# Nanobody mutations against a Gemmatimonadota four-helix bundle protein

The nanobody covered a surface of a Gemmatimonadota four-helix bundle protein where the N-terminal segment, a central loop and the last helix come together. This surface had a hydrophobic middle, bordered by arginines and the C-terminal tail.

Target sequence: MGDFRKLVAWQEAKRLAVLSRDAISTLPRDEAFALGAQWRRAAYSVSLNIAEGATQSSPRQFRRYLEIAKGSLDELQGVLELAEALGYVSGTRLSELRLARTHCARLVTGLTRRIAALSGNASPRNASSGNR

Starting nanobody: QWQLVESGGGLVQAGGSLRLSCTASGFTISNNFFGWYRQTAGNEREWVAFISSIDSTSYADSVKGRFTISRDNAKNTVYLQMNSLKPEDTAVYYCATFDENDPDDRNYWGQGTPVTVSS

Modelled complex:
């Protein structure tokens, strides 16, 4: 079977999870079971749902897991805005988190769309070779 | 640099079989998703078959049970085995894939291979 570890979307989700773990470790102790827990759940959900989706036998099920991953990436956008507003993250750390989240979201959305196209659920798009 | 080349099309009588090939160059196919499409003159491309990077497959209702998509990573080639062919299967057949890193979410297509099924 194919290996989810070779998916670029999964690789970026893993990087986002590591960045998130590091940022969460700097939160005030009383946030460990509050914002930290919500942040961790959302960040891990991205990579875990991509991996689970990649093992599904149907492209429709794969896309359903990618939709769950996208929802978690949307939640992380809110988490990062809140973490900044509360003064927990800033500067280079915040910039890295935002870039990783945004890049992962683009990869997940693109993967979802292109699987839909190749599995008969959307019109194909143009590309460089052999296109119209 | 990514290229797909379809081959194996031709003229065949109804009820016959053909195997189409889609050979990739510029990348290895082991992590890629592929689709087969077909097109008749004056119409939009019609989806035919799909194979995921983990060899999960799906088919259009019109070909289910008659067509089989498969891959051979060692030959860098995806196949469409077409059995019990009907005149309605007459079309130019195209394979397609995508680059996960393409920021425009575009598919890459081959030039197509024509298939004619005579009655």
């Amino acid at each position: 079977m194919g290996d989810f570890r070779k998916l670029v979307a999964w690789q970026e989700a893993k990087r986002l999870a590591v960045l998130s773990r590091d940022a969460i470790s700097t939160l005030p102790r009383d946030e460990a079971f509050a914002l930290g827990a919500q942040w961790r759940r959302a960040a891990y959900s991205v990579s875990l749902n991509i991996a689970e989706g990649a093992t599904q036998s149907s492209p429709r099920q794969f896309r359903r897991y990618l939709e769950i991953a996208k929802g978690s990436l949307d939640e992380l956008q809110g988490v990062l805005e809140l973490a900044e507003a509360l003064g927990y993250v800033s500067g280079t750390r915040l910039s890295e988190l935002r870039l990783a989240r945004t890049h992962c979201a683009r990869l997940v959305t693109g993967l979802t769309r292109r699987i839909a196209a190749l599995s008969g659920n959307a019109s194909p798009r143009n590309a460089s070779s052999g296109n119209r | 640099q990514w290229q797909l080349v379809e081959s194996g099309g031709g003229l065949v009588q109804a009820g016959g079989s053909l195997r189409l090939s889609c050979t990739a160059s510029g990348f290895t196919i082991s992590n890629n998703f592929f689709g087969w499409y077909r097109q008749t003159a004056g119409n939009e491309r019609e989806w035919v078959a799909f194979i995921s990077s983990i060899d999960s497959t799906s088919y259009a209702d019109s070909v289910k049970g008659r067509f089989t998509i498969s891959r051979d990573n060692a030959k860098n080639t995806v196949y469409l085995q077409m059995n019990s062919l009907k005149p309605e299967d007459t079309a130019v057949y195209y394979c397609a894939t995508f680059d996960e890193n393409d920021p425009d979410d575009r598919n890459y297509w081959g030039q197509g291979t024509p298939v004619t099924v005579s009655s």

All structures and binding outcomes here came from computation, and none was measured. Numbering runs sequentially along each chain, without an antibody scheme. Each trial mutated the current lead, initially the starting nanobody, and was compared with it.

## 1. D99E+N107R

D99E+N107R, both in CDR3, gave a predicted loss and was dropped. The backbone of D99 had hydrogen-bonded to target R114, while N107 lay loosely along the target's tail. The mutant could not be placed reliably, leaving each mutation's role unclear.

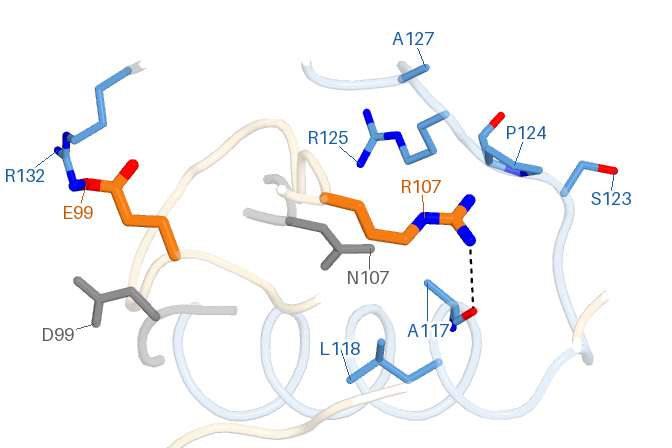
D99E+N107R near target P124, R125 and A127, with old side chains gray, new ones orange and target residues blue. In every panel, a dashed line is a polar contact in that particular model; the description keeps to bonds found in a majority of the models.

## 2. N101R

N101R in CDR3 made a better predicted binder, which became the current lead. Asparagine had only grazed target V8, whereas arginine packed against it. The benefit probably came from arginine's long aliphatic stem reaching the valine, since no salt bridge appeared.

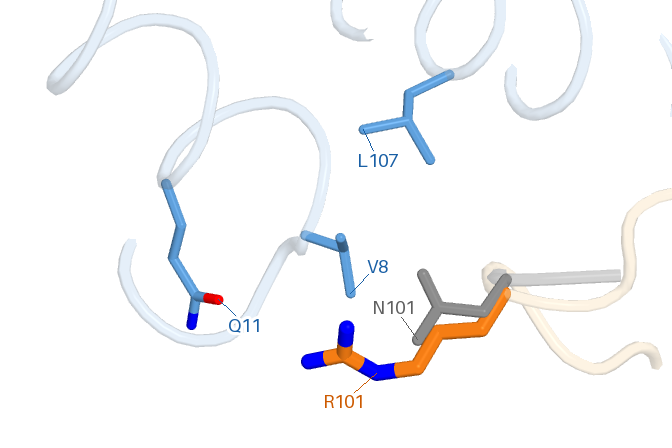
N101R with target V8, Q11 and L107.

## 3. F33L+R101N

With F33L+R101N, predicted binding was far weaker, and the pair was discarded. F33 in CDR1 had packed against target L7, F62, L111 and I115, and R101 against target V8. Because R101N restored the starting residue, this was simply the starting nanobody with F33L, yet it no longer had a dependable binding geometry. Leucine was probably too small to replace the ring in that hydrophobic patch.

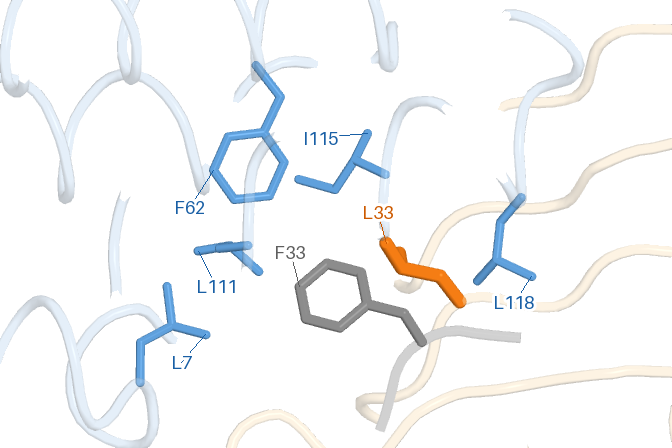
F33L among target L7, F62, L111 and I115.

## 4. R101Y

R101Y produced a large predicted loss, so arginine stayed. Its packing against target V8 could not be compared with tyrosine's, because the new complex was too uncertain. Both asparagine and arginine had been accommodated, suggesting that a bulky, rigid ring suited this CDR3 position poorly.

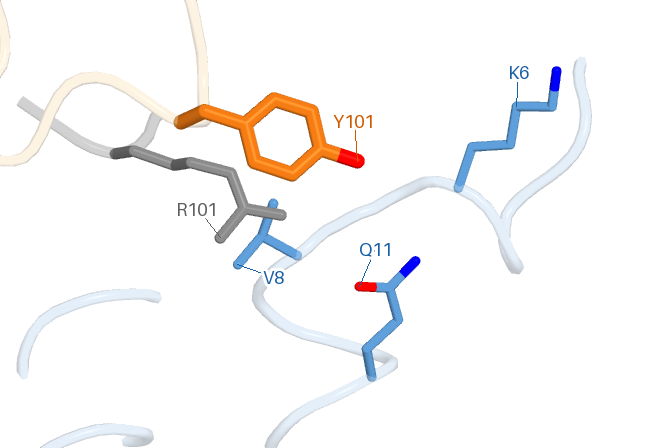
R101Y beside target K6, V8 and Q11.

## 5. S53Y+P103L

S53Y+P103L was expected to enhance affinity, and both mutations entered the current lead. In CDR2, serine had just brushed target L7, while tyrosine packed against target D3 and L7. In CDR3, leucine turned proline's marginal contact with target R106 into packing against target R106 and L107. Framework W47 also gained packing against target L118. Both larger side chains plausibly filled unused space, but this trial could not divide the credit.

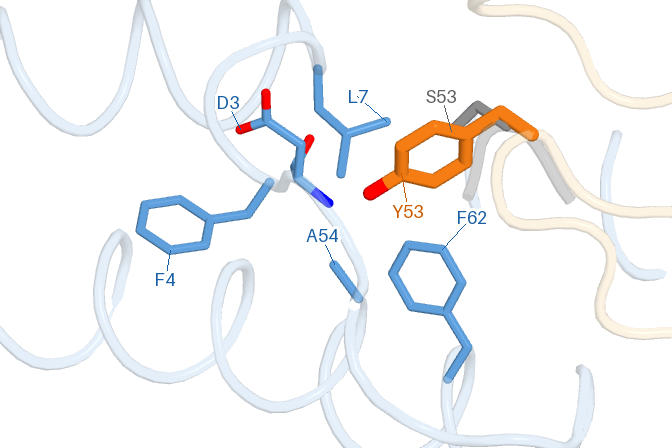
S53Y with target D3, F4, L7 and A54.

## 6. F50I

F50I in CDR2 made a far poorer predicted binder and was rejected. The phenylalanine had rested against target P59, I115, L118 and S119, bridging neighboring helices. No trustworthy arrangement emerged with isoleucine, whose shorter, branched side chain may have been unable to span that surface.

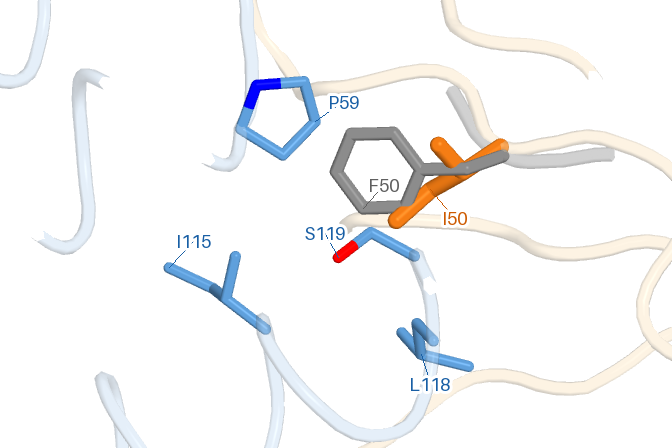
F50I facing target P59, I115, L118 and S119.

## 7. F98Y

F98Y in CDR3 was expected to reduce affinity sharply and was not kept. Either ring packed against target L111, R114 and L118. Elsewhere, binder W47 and F50 lost packing against target L118 and I115, respectively, while binder D105 and W109 gained tail contacts. These shifts did not clearly explain so large a loss; burying a hydroxyl among leucines may have been costly.

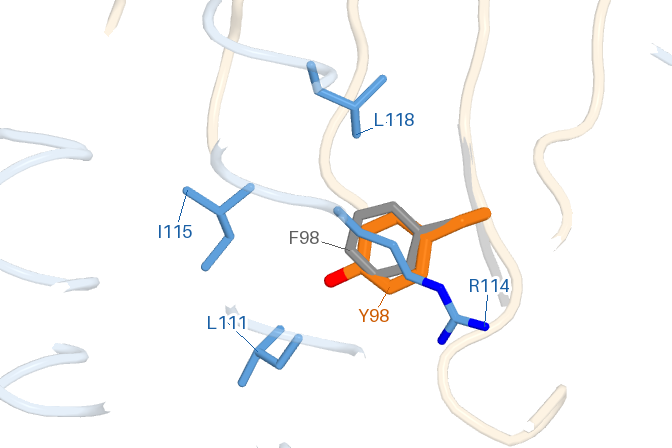
F98Y beside target L111, R114, I115 and L118.

## 8. R106W

R106W in the binder's CDR3 brought a predicted gain and joined the current lead. Arginine had scarcely reached target R114; tryptophan packed against target R125 and R132, and its backbone hydrogen-bonded to target R114. Binder D102 gained a salt bridge to target R132, and binder L103 and Y108 packed against target H103 and R132, respectively.

An aromatic ring probably suited these arginines better than another positive charge. The W47 and F50 packing lost in trial 7 disappeared here too, so it was apparently dispensable.

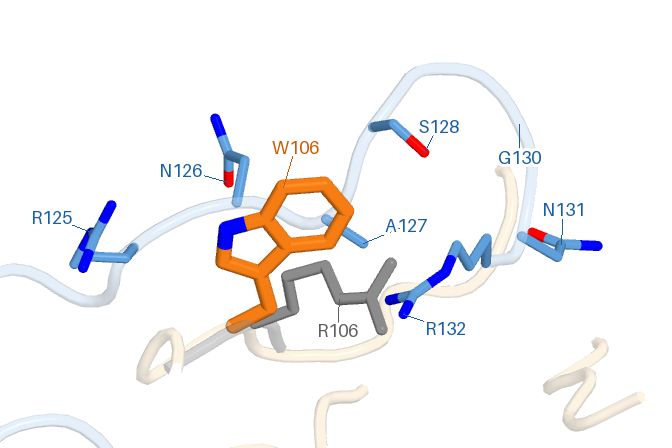
Binder R106W along the target's tail, from R125 to R132.

## 9. D102T

Predicted binding was weaker with D102T in CDR3, and aspartate was retained. Threonine kept the backbone hydrogen bond to target R114 and bonded to it through the side chain too, but gave up the salt bridge to target R132. Binder E100 also lost its backbone bond to target R114. A neutral hydroxyl seemed a poor substitute for negative charge here.

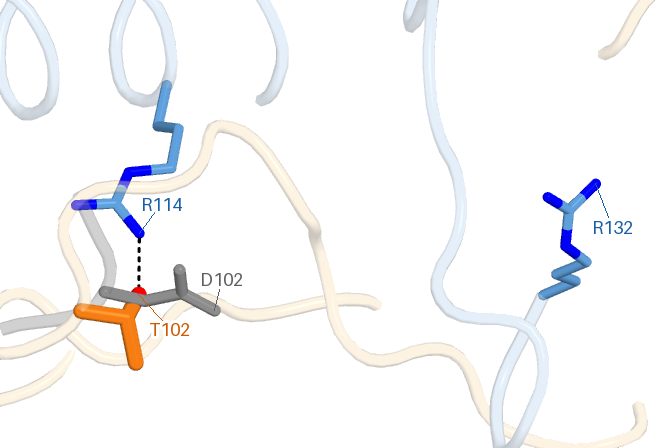
D102T with target R114 and R132.

## 10. Y53S

Y53S led to a predicted loss, leaving the current lead unchanged. By now the tyrosine packed against target G2, D3, F4, L7 and A54, and hydrogen-bonded with the backbones of G2 and A54. Serine only skimmed target G2 and L7. With binder L103 still present, this reversal showed that Y53 contributed in its own right, probably through its reach.

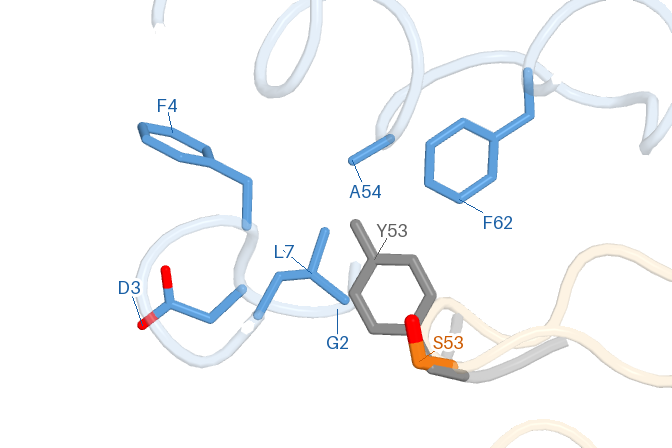
Y53S among target G2, D3, F4, L7 and A54.

## 11. N31G+Y53S

N31G+Y53S yielded a poorer predicted binder and was set aside. N31 in CDR1 had hydrogen-bonded to the backbone of target D3 and packed against target K6, which glycine hardly reached. S53 held none of the tyrosine's contacts steadily, and binder F33 lost target L111. Since Y53S alone had been unfavorable, the share due to N31G was unresolved.

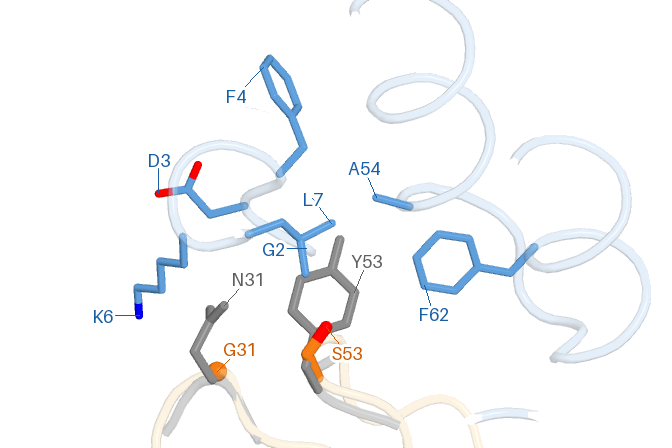
N31G+Y53S near target G2, D3, K6 and A54.

## 12. Y108Q

Y108Q in CDR3 was expected to reduce affinity and was dropped. Tyrosine had both hydrogen-bonded to and packed against target R132, whereas glutamine lay against target G130. Binder Q1 picked up packing against that arginine, but apparently could not replace a ring and hydroxyl suited to its flat, charged end.

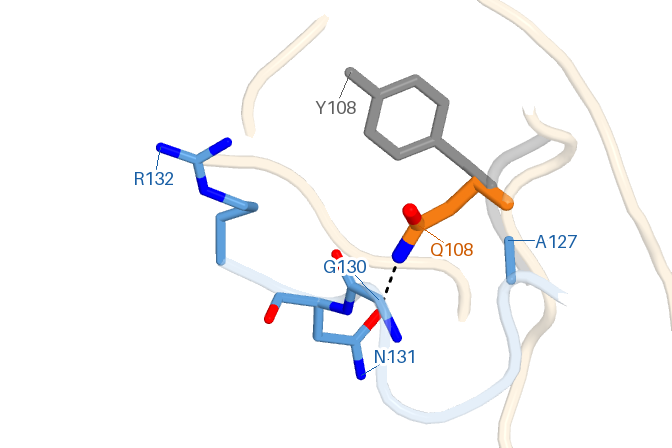
Y108Q beside target A127, G130, N131 and R132.

## 13. N31G

N31G alone weakened predicted binding, so asparagine remained. The contacts with target D3 and K6 vanished, and binder Y53 lost its hold on target G2 and F4. The asparagine may therefore have helped position the target's N-terminal segment for CDR2, although glycine could also have loosened CDR1.

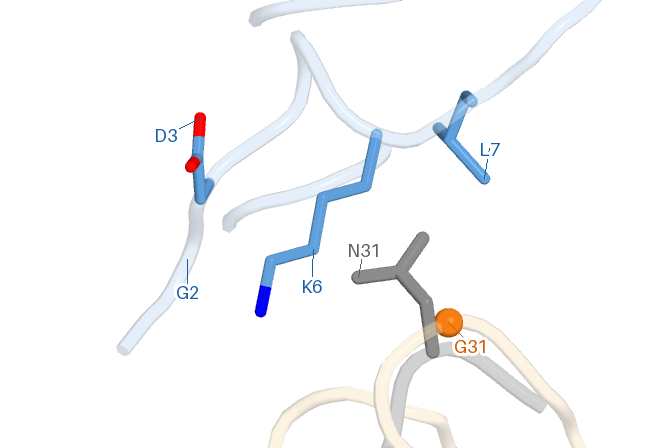
N31G with target G2, D3, K6 and L7.

## 14. W106K

A predicted loss followed W106K, which was rejected. Lysine gave up tryptophan's packing against target R125 and R132 and made only glancing contact with target R114. Contacts gained in CDR2, including binder F50 against target I115, did not compensate. Both lysine and arginine had now fared worse than tryptophan, consistent with positive charge being unwelcome here or a broad ring being needed.

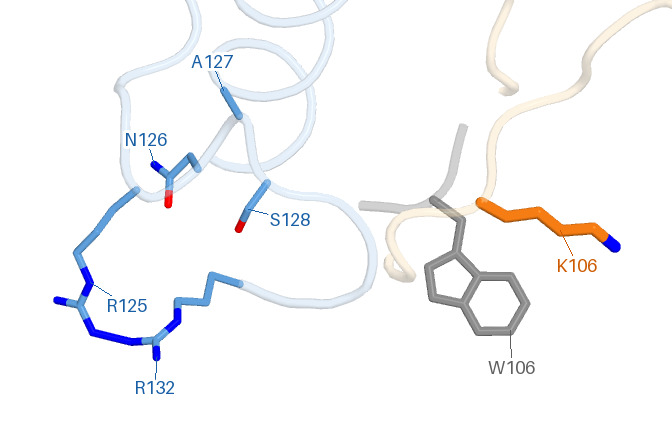
W106K near target R125, N126, A127 and R132.

## 15. N31G+W106K

N31G+W106K made a poorer predicted binder and was not carried forward. Only faint contacts with target K6 and R114 remained at the mutated positions, and binder Y53 lost its hydrogen bonds to target G2 and A54. The result agreed with the single mutations and suggested a looser grip on both ends of the target chain.

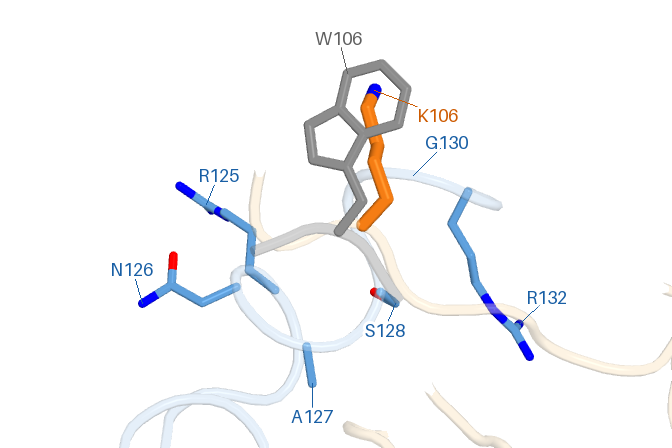
W106K alongside target R125, A127, G130 and R132.

## 16. D99E

With D99E alone, predicted binding was weaker, and the current lead stood. The backbone hydrogen bond to target R114 survived, so local contacts did not explain the result. Binder N31, F33 and Y53 lost contacts with target D3, L111 and F4, respectively, hinting that the longer side chain disturbed the loops indirectly.

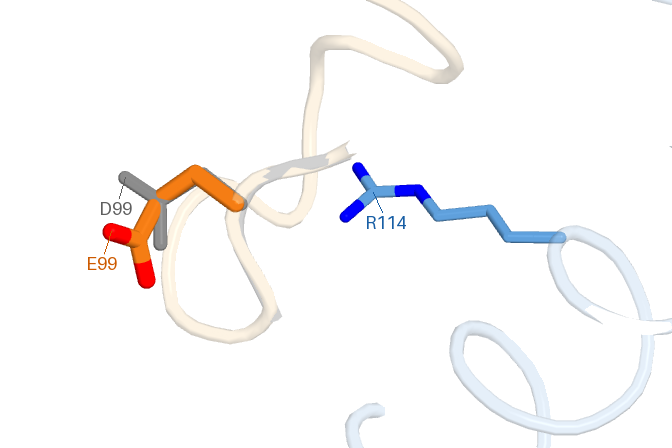
D99E next to target R114.

## 17. F98Y+D105E

F98Y+D105E caused a large predicted loss and was discarded. Y98 kept the ring's packing partners. D105 in CDR3 had formed salt bridges with target R113 and R114; glutamate packed against both but bridged only to R113. Binder E100 also lost target L111. F98Y alone had been very costly in an earlier lead, so the effect of D105E remained uncertain.

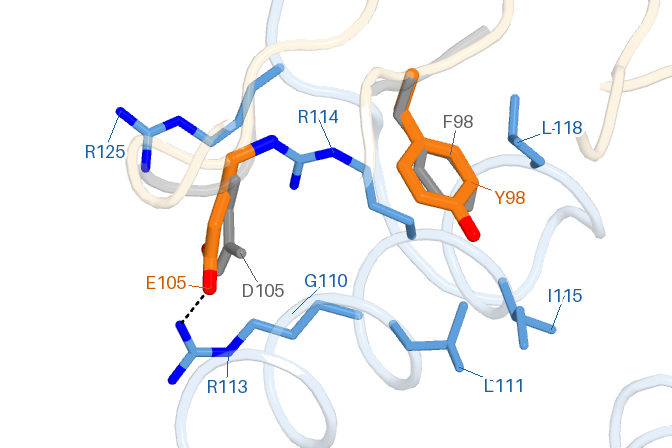
F98Y+D105E with target L111, R113, R114 and L118.

## 18. E100G+Y108R

E100G+Y108R was expected to reduce affinity greatly and was rejected. E100 in CDR3 had packed against target L7, V8 and L111 and hydrogen-bonded to the backbones of V8 and A9. Glycine made only a backbone bond with target V8, binder R108 had no lasting contact, and the nanobody shifted on the target. Removing the glutamate anchor and placing positive charge near target R132 could both have contributed.

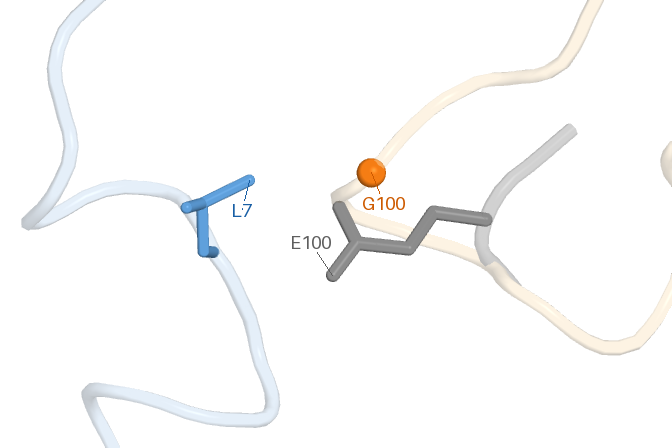
E100G near target L7, with the old binder laid onto the new pose.

## What the target favored

The best design came from trial 8 and carried S53Y+N101R+P103L+R106W. It was a far better predicted binder than the starting nanobody, with a confidently modelled interface.

Final nanobody: QWQLVESGGGLVQAGGSLRLSCTASGFTISNNFFGWYRQTAGNEREWVAFISYIDSTSYADSVKGRFTISRDNAKNTVYLQMNSLKPEDTAVYYCATFDERDLDDWNYWGQGTPVTVSS

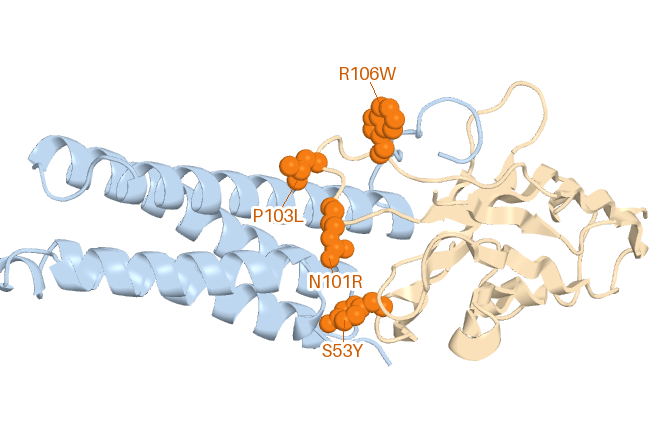
The final complex, with the target pale blue, the binder pale orange and side chains that differ from the start as orange spheres.

The predictions favored phenylalanine at binder positions 33, 50 and 98, covering the hydrophobic patch around target L111, I115 and L118. At the target's N-terminal segment, they favored a hydrogen-bonding asparagine at binder position 31, a large tyrosine at 53 and a long, flexible arginine at 101. Toward the target's arginines, they preferred aromatic W106 and Y108 and acidic D102 on the binder. Binder E100, L103 and D105 also supported the modelled interface, though none was mutated alone.

The predictions argued against aliphatic replacements at binder positions 33 and 50, a hydroxyl at 98, tyrosine at 101 and positive charge at 106. Trimming binder N31 or Y53, or lengthening D99, was also expected to reduce affinity.